# A nanobody against a Bacteroidota thioesterase

Let's begin with an aspartate. It sits at the start of a strand on our target, a thioesterase from Bacteroidota, and its negative charge stands out between two aromatic neighbours.

Here is the target, which may be one domain of the enzyme: MSRIKLSIPDHFDYLTQMKLRIYDMNYGSHMGNDSVLSIVHEARVRFLASINAEEKNFYGLLLLMADSAIVYKKEAFYGDLLEIKISVSEIYSHGFELFYLISNVSHNLEIARIKTGMVCCDPITRKINRLPKKFAQKFR

Here is the starting nanobody: QVQLVESGGGLVQPGRSLRLSCAASGYTISTSISAWYRQAPGKQRELVASISPRGFIYYADSVKGRFTISRDNGKNTVYLQMNSLKPEDTAVYYCNVDLGKYWGQGTQVTVSS

Numbering runs sequentially along each chain, without an antibody scheme. Every structure and effect we discuss is computed by a model, not measured.

That aspartate is the target's Asp13. Its strand continues through Tyr14, Leu15, Thr16 and Gln17, and nearby helices supply Phe47, Ile51, Lys138 and Phe139. The binder meets this surface with its CDR loops and framework. Each mutant is built on the best design so far and compared with it.

## S50Y

We change the binder by S50Y, in CDR2, where the serine rests against the target's Leu15. What follows for predicted binding is severe impairment. No reliable complex emerges, perhaps because the ring has too little room.

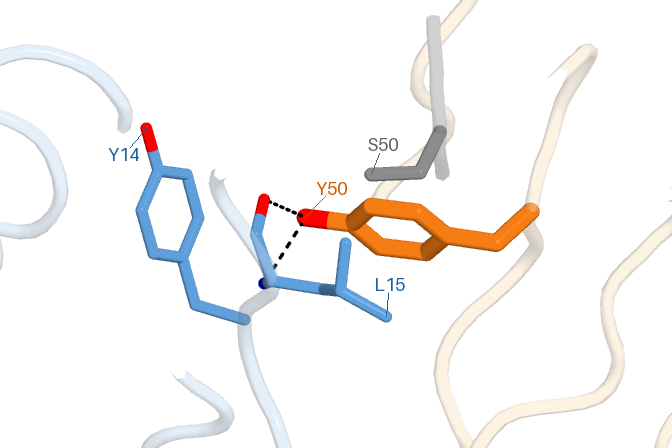
S50Y beside the target's Tyr14 and Leu15, with the old side chain gray, the new one orange and target residues blue. These views use one predicted model apiece and draw its polar contacts as dashes; the description keeps to bonds found in a majority of the models.

## F56W

F56W enlarges a CDR2 ring that touches the target's Asp13, Phe47, Ile51, Lys138 and Phe139. Judged against the best design so far, the modelled hold is far looser. The binder's placement becomes uncertain, and tryptophan may be too big for this largely hydrophobic patch.

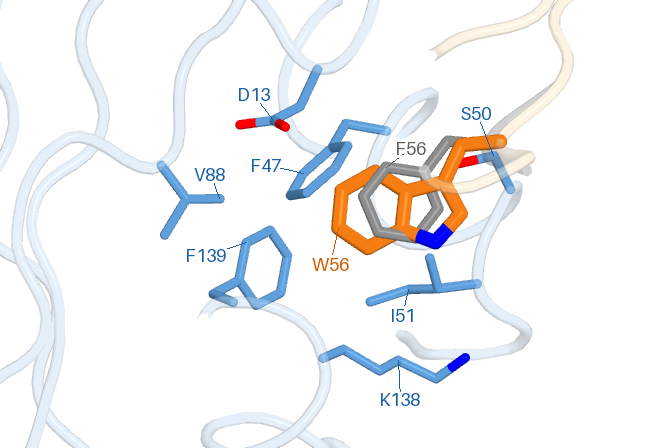
F56W with target residues including Phe47, Ile51 and Phe139.

## I33V

I33V trims a CDR1 isoleucine lying against the target's Phe12, Tyr14 and Leu15. The mutant's predicted affinity is much lower. We have no dependable structure to inspect, but losing so much with one carbon suggests a close fit.

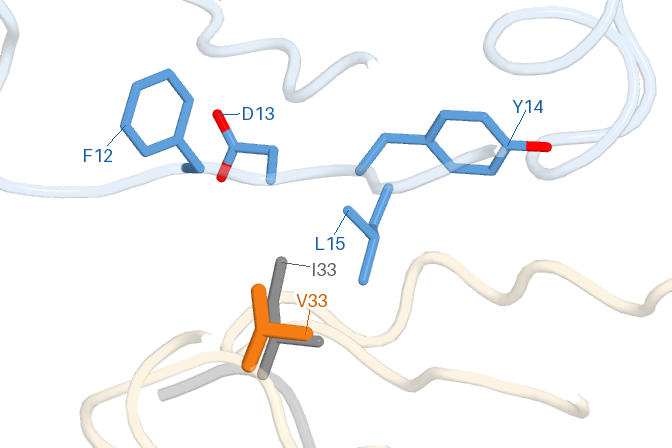
I33V beside the target's Phe12, Asp13, Tyr14 and Leu15.

## R54N and F56M

R54N replaces a CDR2 arginine that forms a salt bridge with the target's Asp13, hydrogen-bonds to the Lys138 backbone and touches Phe139. F56M replaces the ring against the target's Phe47 and Ile51. All told, this mutant is predicted to bind more weakly. Its arrangement is unresolved, and either the lost charge or the lost ring could be responsible.

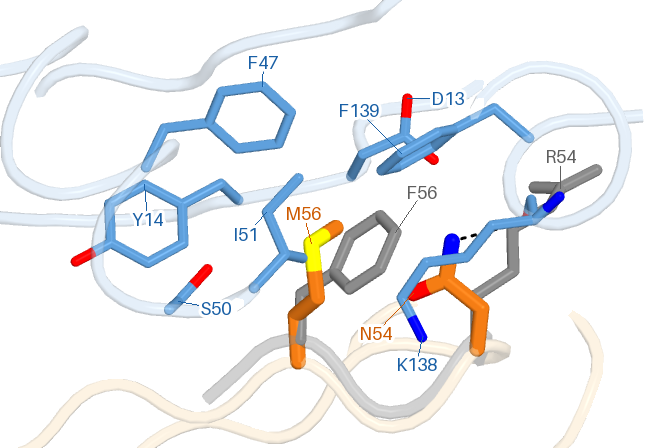
R54N and F56M with target residues including Asp13, Phe47, Ile51 and Phe139.

## S50K

S50K puts a long, positive side chain where serine meets the target's Leu15. It produces a large loss in predicted binding. The model cannot settle on a complex, and we can infer that length and charge both sit badly against a leucine.

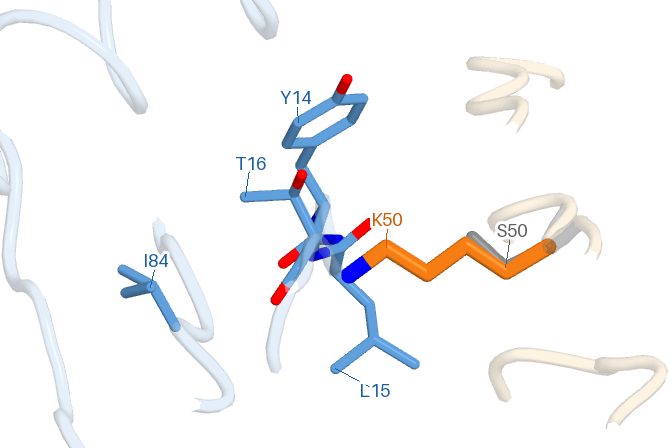
S50K, laid onto the earlier design's pose, near the target's Tyr14, Leu15, Thr16 and Ile84.

## R54L and L99I

R54L removes the arginine paired with the target's Asp13, while L99I reshapes a CDR3 leucine touching the target's Phe12 and Lys85. The sequence containing both is expected to bind more loosely. Ile99 keeps those partners, whereas Leu54 touches the target's Lys138 and Phe139 without the salt bridge or hydrogen bond. That makes R54L the likelier cause, though the pair cannot prove it.

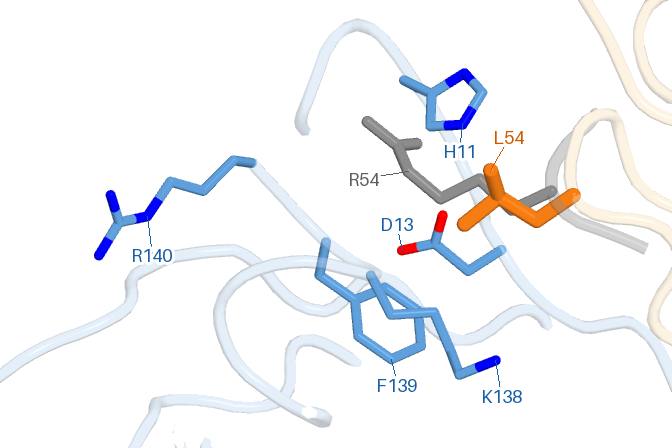
R54L with target residues including Asp13, Lys138 and Phe139.

## I57K

Now the binder is changed by I57K, at a CDR2 isoleucine that only grazes the target's Tyr14 and Ser50. The predicted result is impaired binding. Lysine grazes the same residues, while the binder's neighbouring Phe56 loses touch with the target's Asp13. The loop may shift, but the contacts explain little.

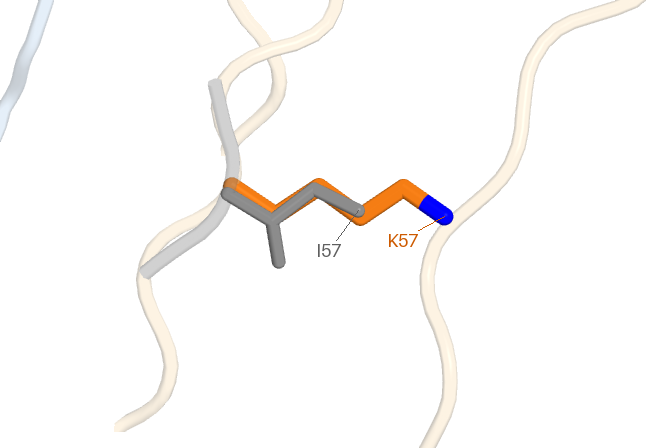
I57K, with no target residue close enough to be drawn.

## R54M

R54M swaps the arginine that reaches the target's Asp13, Lys138 and Phe139 for a long, neutral side chain. Against the best design so far, the computed hold is looser. Methionine keeps only a contact with Lys138. This mutation stands alone, so it suggests that length cannot substitute for charge and hydrogen bonding.

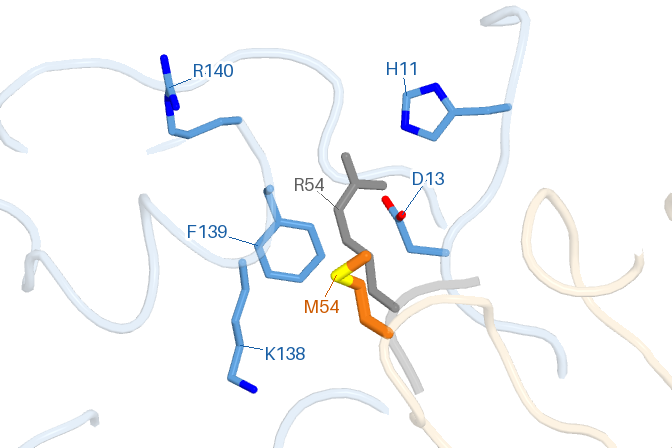
R54M with target residues including Asp13, Lys138 and Phe139.

## Y58K

Y58K replaces a CDR2 tyrosine lying across the target's Tyr14, Leu15 and Thr16. Affinity, as modelled, is far lower. No trustworthy arrangement is found. A slender lysine probably cannot cover the strand as a flat ring does.

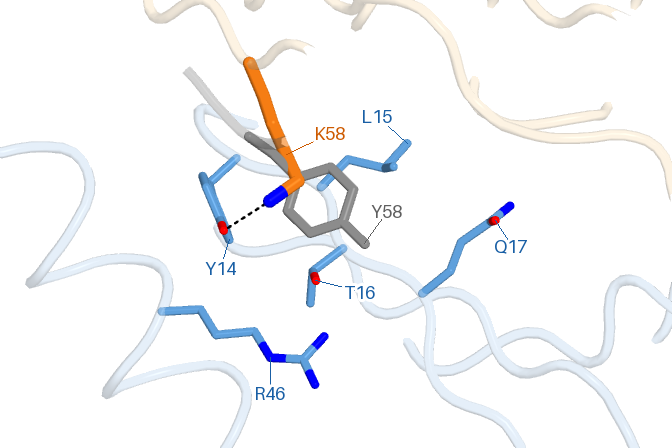
Y58K with target residues including Tyr14, Leu15, Thr16 and Arg46.

## R54Y

R54Y puts an aromatic ring in place of the arginine between the target's Asp13 and Phe139. All told, the mutant is expected to bind much more weakly. The model loses confidence in the complex. Tyrosine lacks the positive charge, and its rigid bulk may add to the cost.

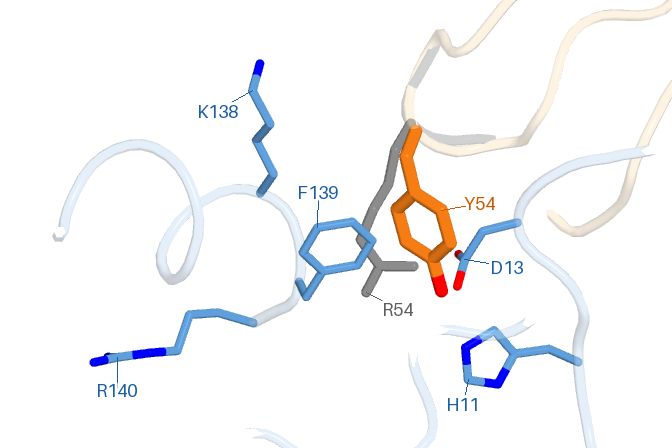
R54Y, laid onto the earlier design's pose, near target residues including Asp13, Lys138 and Phe139.

## I33Y and F56K

I33Y enlarges the residue against the target's Phe12, Tyr14 and Leu15, and F56K brings charge to the one against the target's Phe47 and Ile51. Together they produce a steep loss in computed binding. The binder has no well-defined position. Crowding at 33 and a buried charge at 56 are both plausible, and we cannot separate them.

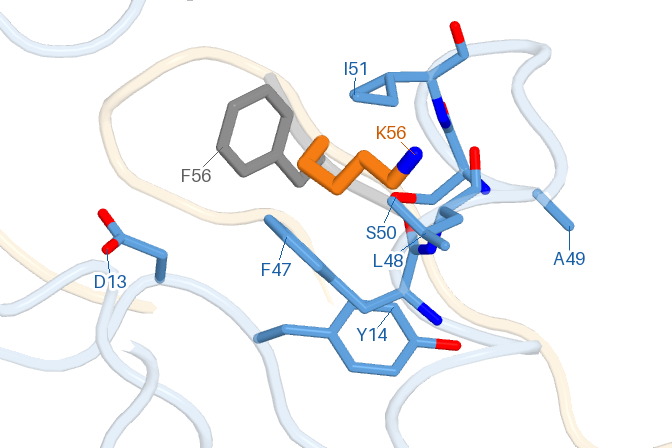
F56K, laid onto the earlier design's pose, near target residues including Tyr14, Phe47 and Ile51.

## I33S

I33S makes the residue facing the target's Phe12, Tyr14 and Leu15 small and polar. This sequence is predicted to bind far more loosely. The complex is again uncertain. As with valine, the likely problem is too little hydrophobic surface.

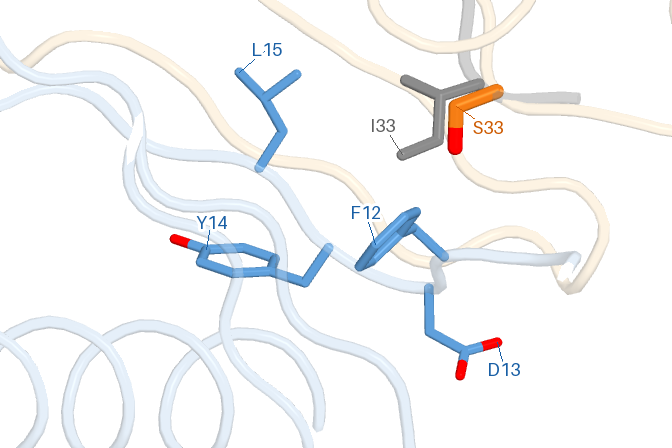
I33S beside the target's Phe12, Asp13, Tyr14 and Leu15.

## S50D

With S50D, the serine against the target's Leu15 becomes an acid. What follows in the model is heavy impairment of binding, with no credible complex. Tyrosine, lysine and aspartate all outsize serine, so this spot seems tight, and probably unfriendly to charge too.

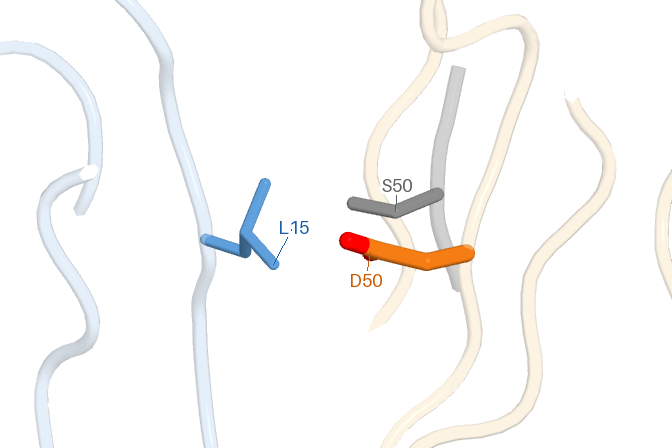
S50D beside the target's Leu15.

## L99D

L99D places an acid in CDR3, where leucine touches the target's Phe12 and Lys85. Judged against the best design so far, the predicted hold is firmer, and we carry L99D forward. Asp99 only brushes the target's Asp10, Phe12 and Lys85, while the binder's Thr31 gains a backbone hydrogen bond to the target's His11. Attraction to Lys85 may help, although no salt bridge appears.

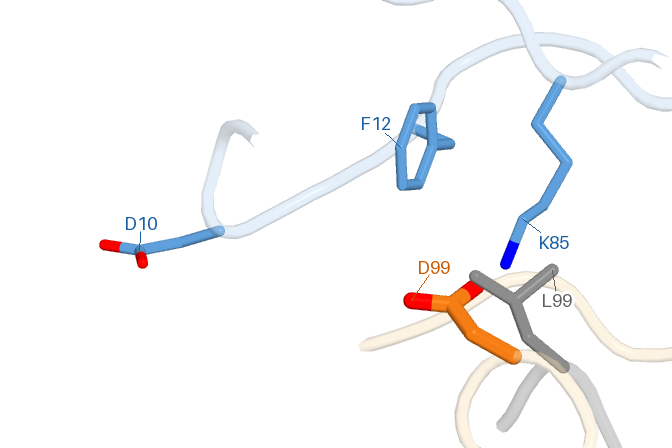
L99D near the target's Asp10, Phe12 and Lys85.

## T28D

T28D changes a CDR1 threonine that has no lasting contact with the target. Predicted affinity is about the same, so we keep threonine. The aspartate finds no partner either. The bond from the binder's Thr31 to the target's His11 disappears, which suggests that it contributes little.

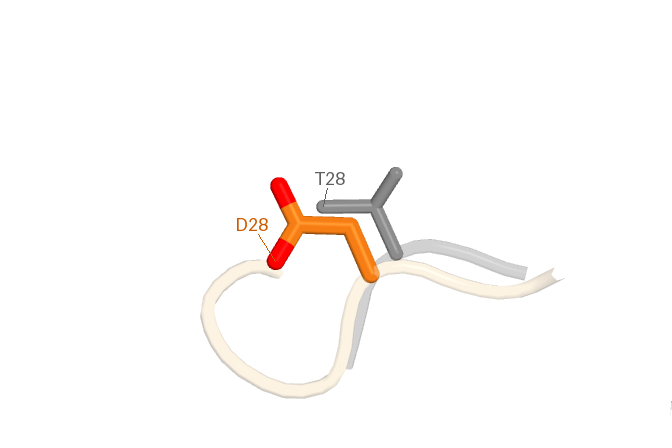
T28D, with no target residue close enough to be drawn.

## R54K and F56V

R54K alters the positive residue paired with the target's Asp13, and F56V shrinks the ring against the target's Phe47, Ile51 and Phe139. All told, this mutant is predicted to bind more strongly, and both mutations join L99D.

Lys54 hydrogen-bonds through its backbone to the target's Lys138, and both touches Phe139 and bonds to its backbone. The salt bridge is absent here, as is the bond from the binder's Thr31. Val56 keeps the hydrophobic partners and adds the target's Tyr14, giving up Asp13 and Lys138. A compact side chain may let the loop settle better, but neither mutation can take sole credit.

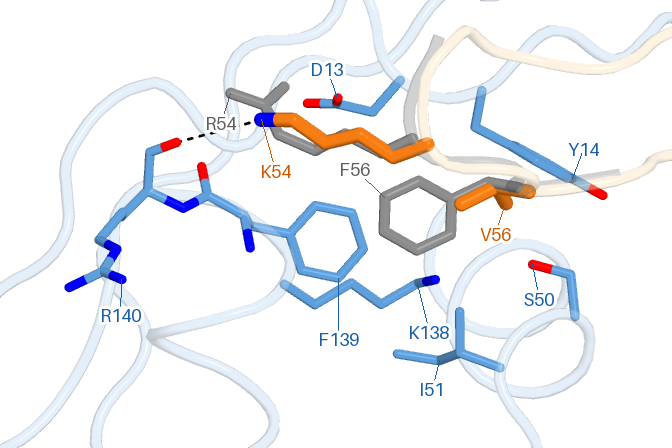
R54K and F56V with target residues including Asp13, Tyr14, Ile51, Lys138 and Phe139.

## K54Y

K54Y replaces the lysine hydrogen-bonded to the target's Lys138 and Phe139. Introduced into the best design so far, it produces a large loss in predicted binding. The model offers no secure placement. As with R54Y, a neutral ring seems a poor substitute for a flexible, positive chain.

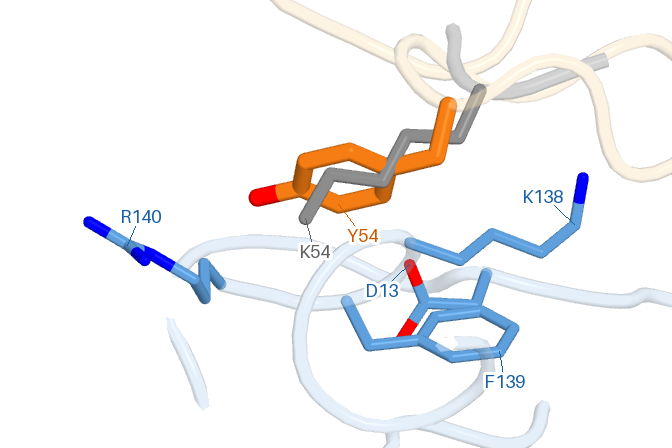
K54Y near the target's Asp13, Lys138, Phe139 and Arg140.

## D98G

D98G removes a CDR3 side chain that makes no consistent target contact. The sequence containing it is predicted to bind more tightly, and we keep it. Glycine has no steady contact either, but the binder's Asp99 gains a backbone hydrogen bond to the target's Lys85. Added flexibility, or relief from adjacent negative charges, may let the loop reach it.

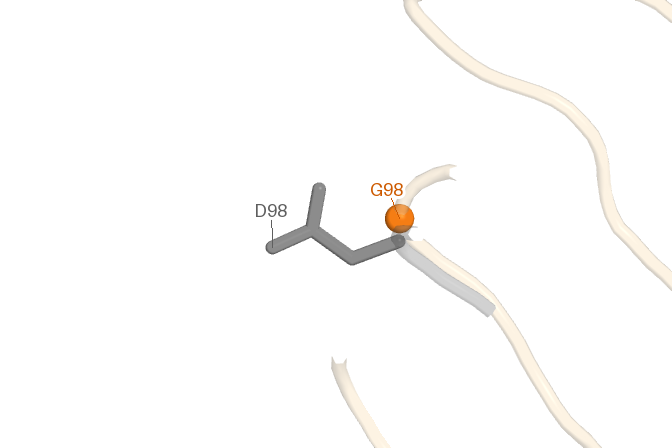
D98G, with no target residue close enough to be drawn.

## What this target wants

The best design overall carries R54K, F56V, D98G and L99D: QVQLVESGGGLVQPGRSLRLSCAASGYTISTSISAWYRQAPGKQRELVASISPKGVIYYADSVKGRFTISRDNGKNTVYLQMNSLKPEDTAVYYCNVGDGKYWGQGTQVTVSS

Its modelled interface is confident, and its predicted binding is far better than at the start.

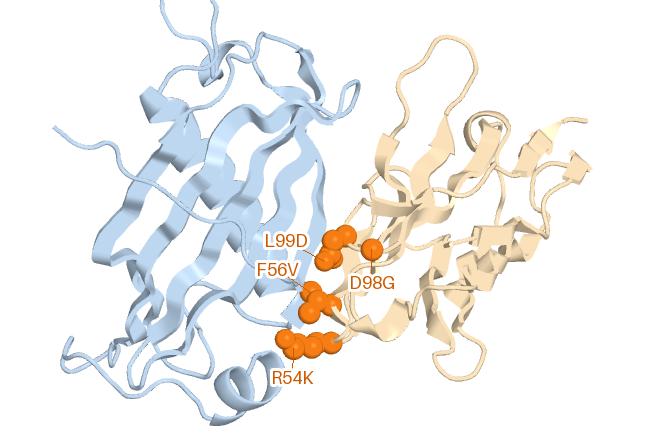
The whole final complex, with the target pale blue, the binder pale orange and side chains that differ from the start as orange spheres.

Along the target's strand, the predictions favor keeping the binder's Ile33 against Phe12, Tyr14 and Leu15, the small Ser50 against Leu15, and the Tyr58 ring across Tyr14 to Thr16. The binder's Tyr37, Gln44, Leu47 and Ser52 add hydrogen bonds to the target's Glu83, Ser106, Gln17 and Asp13, respectively, though none of these binder positions is varied here.

At binder position 54, the predictions favor a flexible, positive side chain, and in the final model Lys54 does form a salt bridge with our opening residue, the target's Asp13. Alongside it they favor a compact hydrophobic valine at 56, facing the target's Phe47, Ile51 and Phe139. In CDR3, they favor glycine at 98 and aspartate at 99, near the target's Lys85.

On this computed evidence, the things to avoid in the binder are shrinking 33, adding bulk or charge at 50, neutralizing 54, putting tryptophan at 56, and placing lysine at 57 or 58.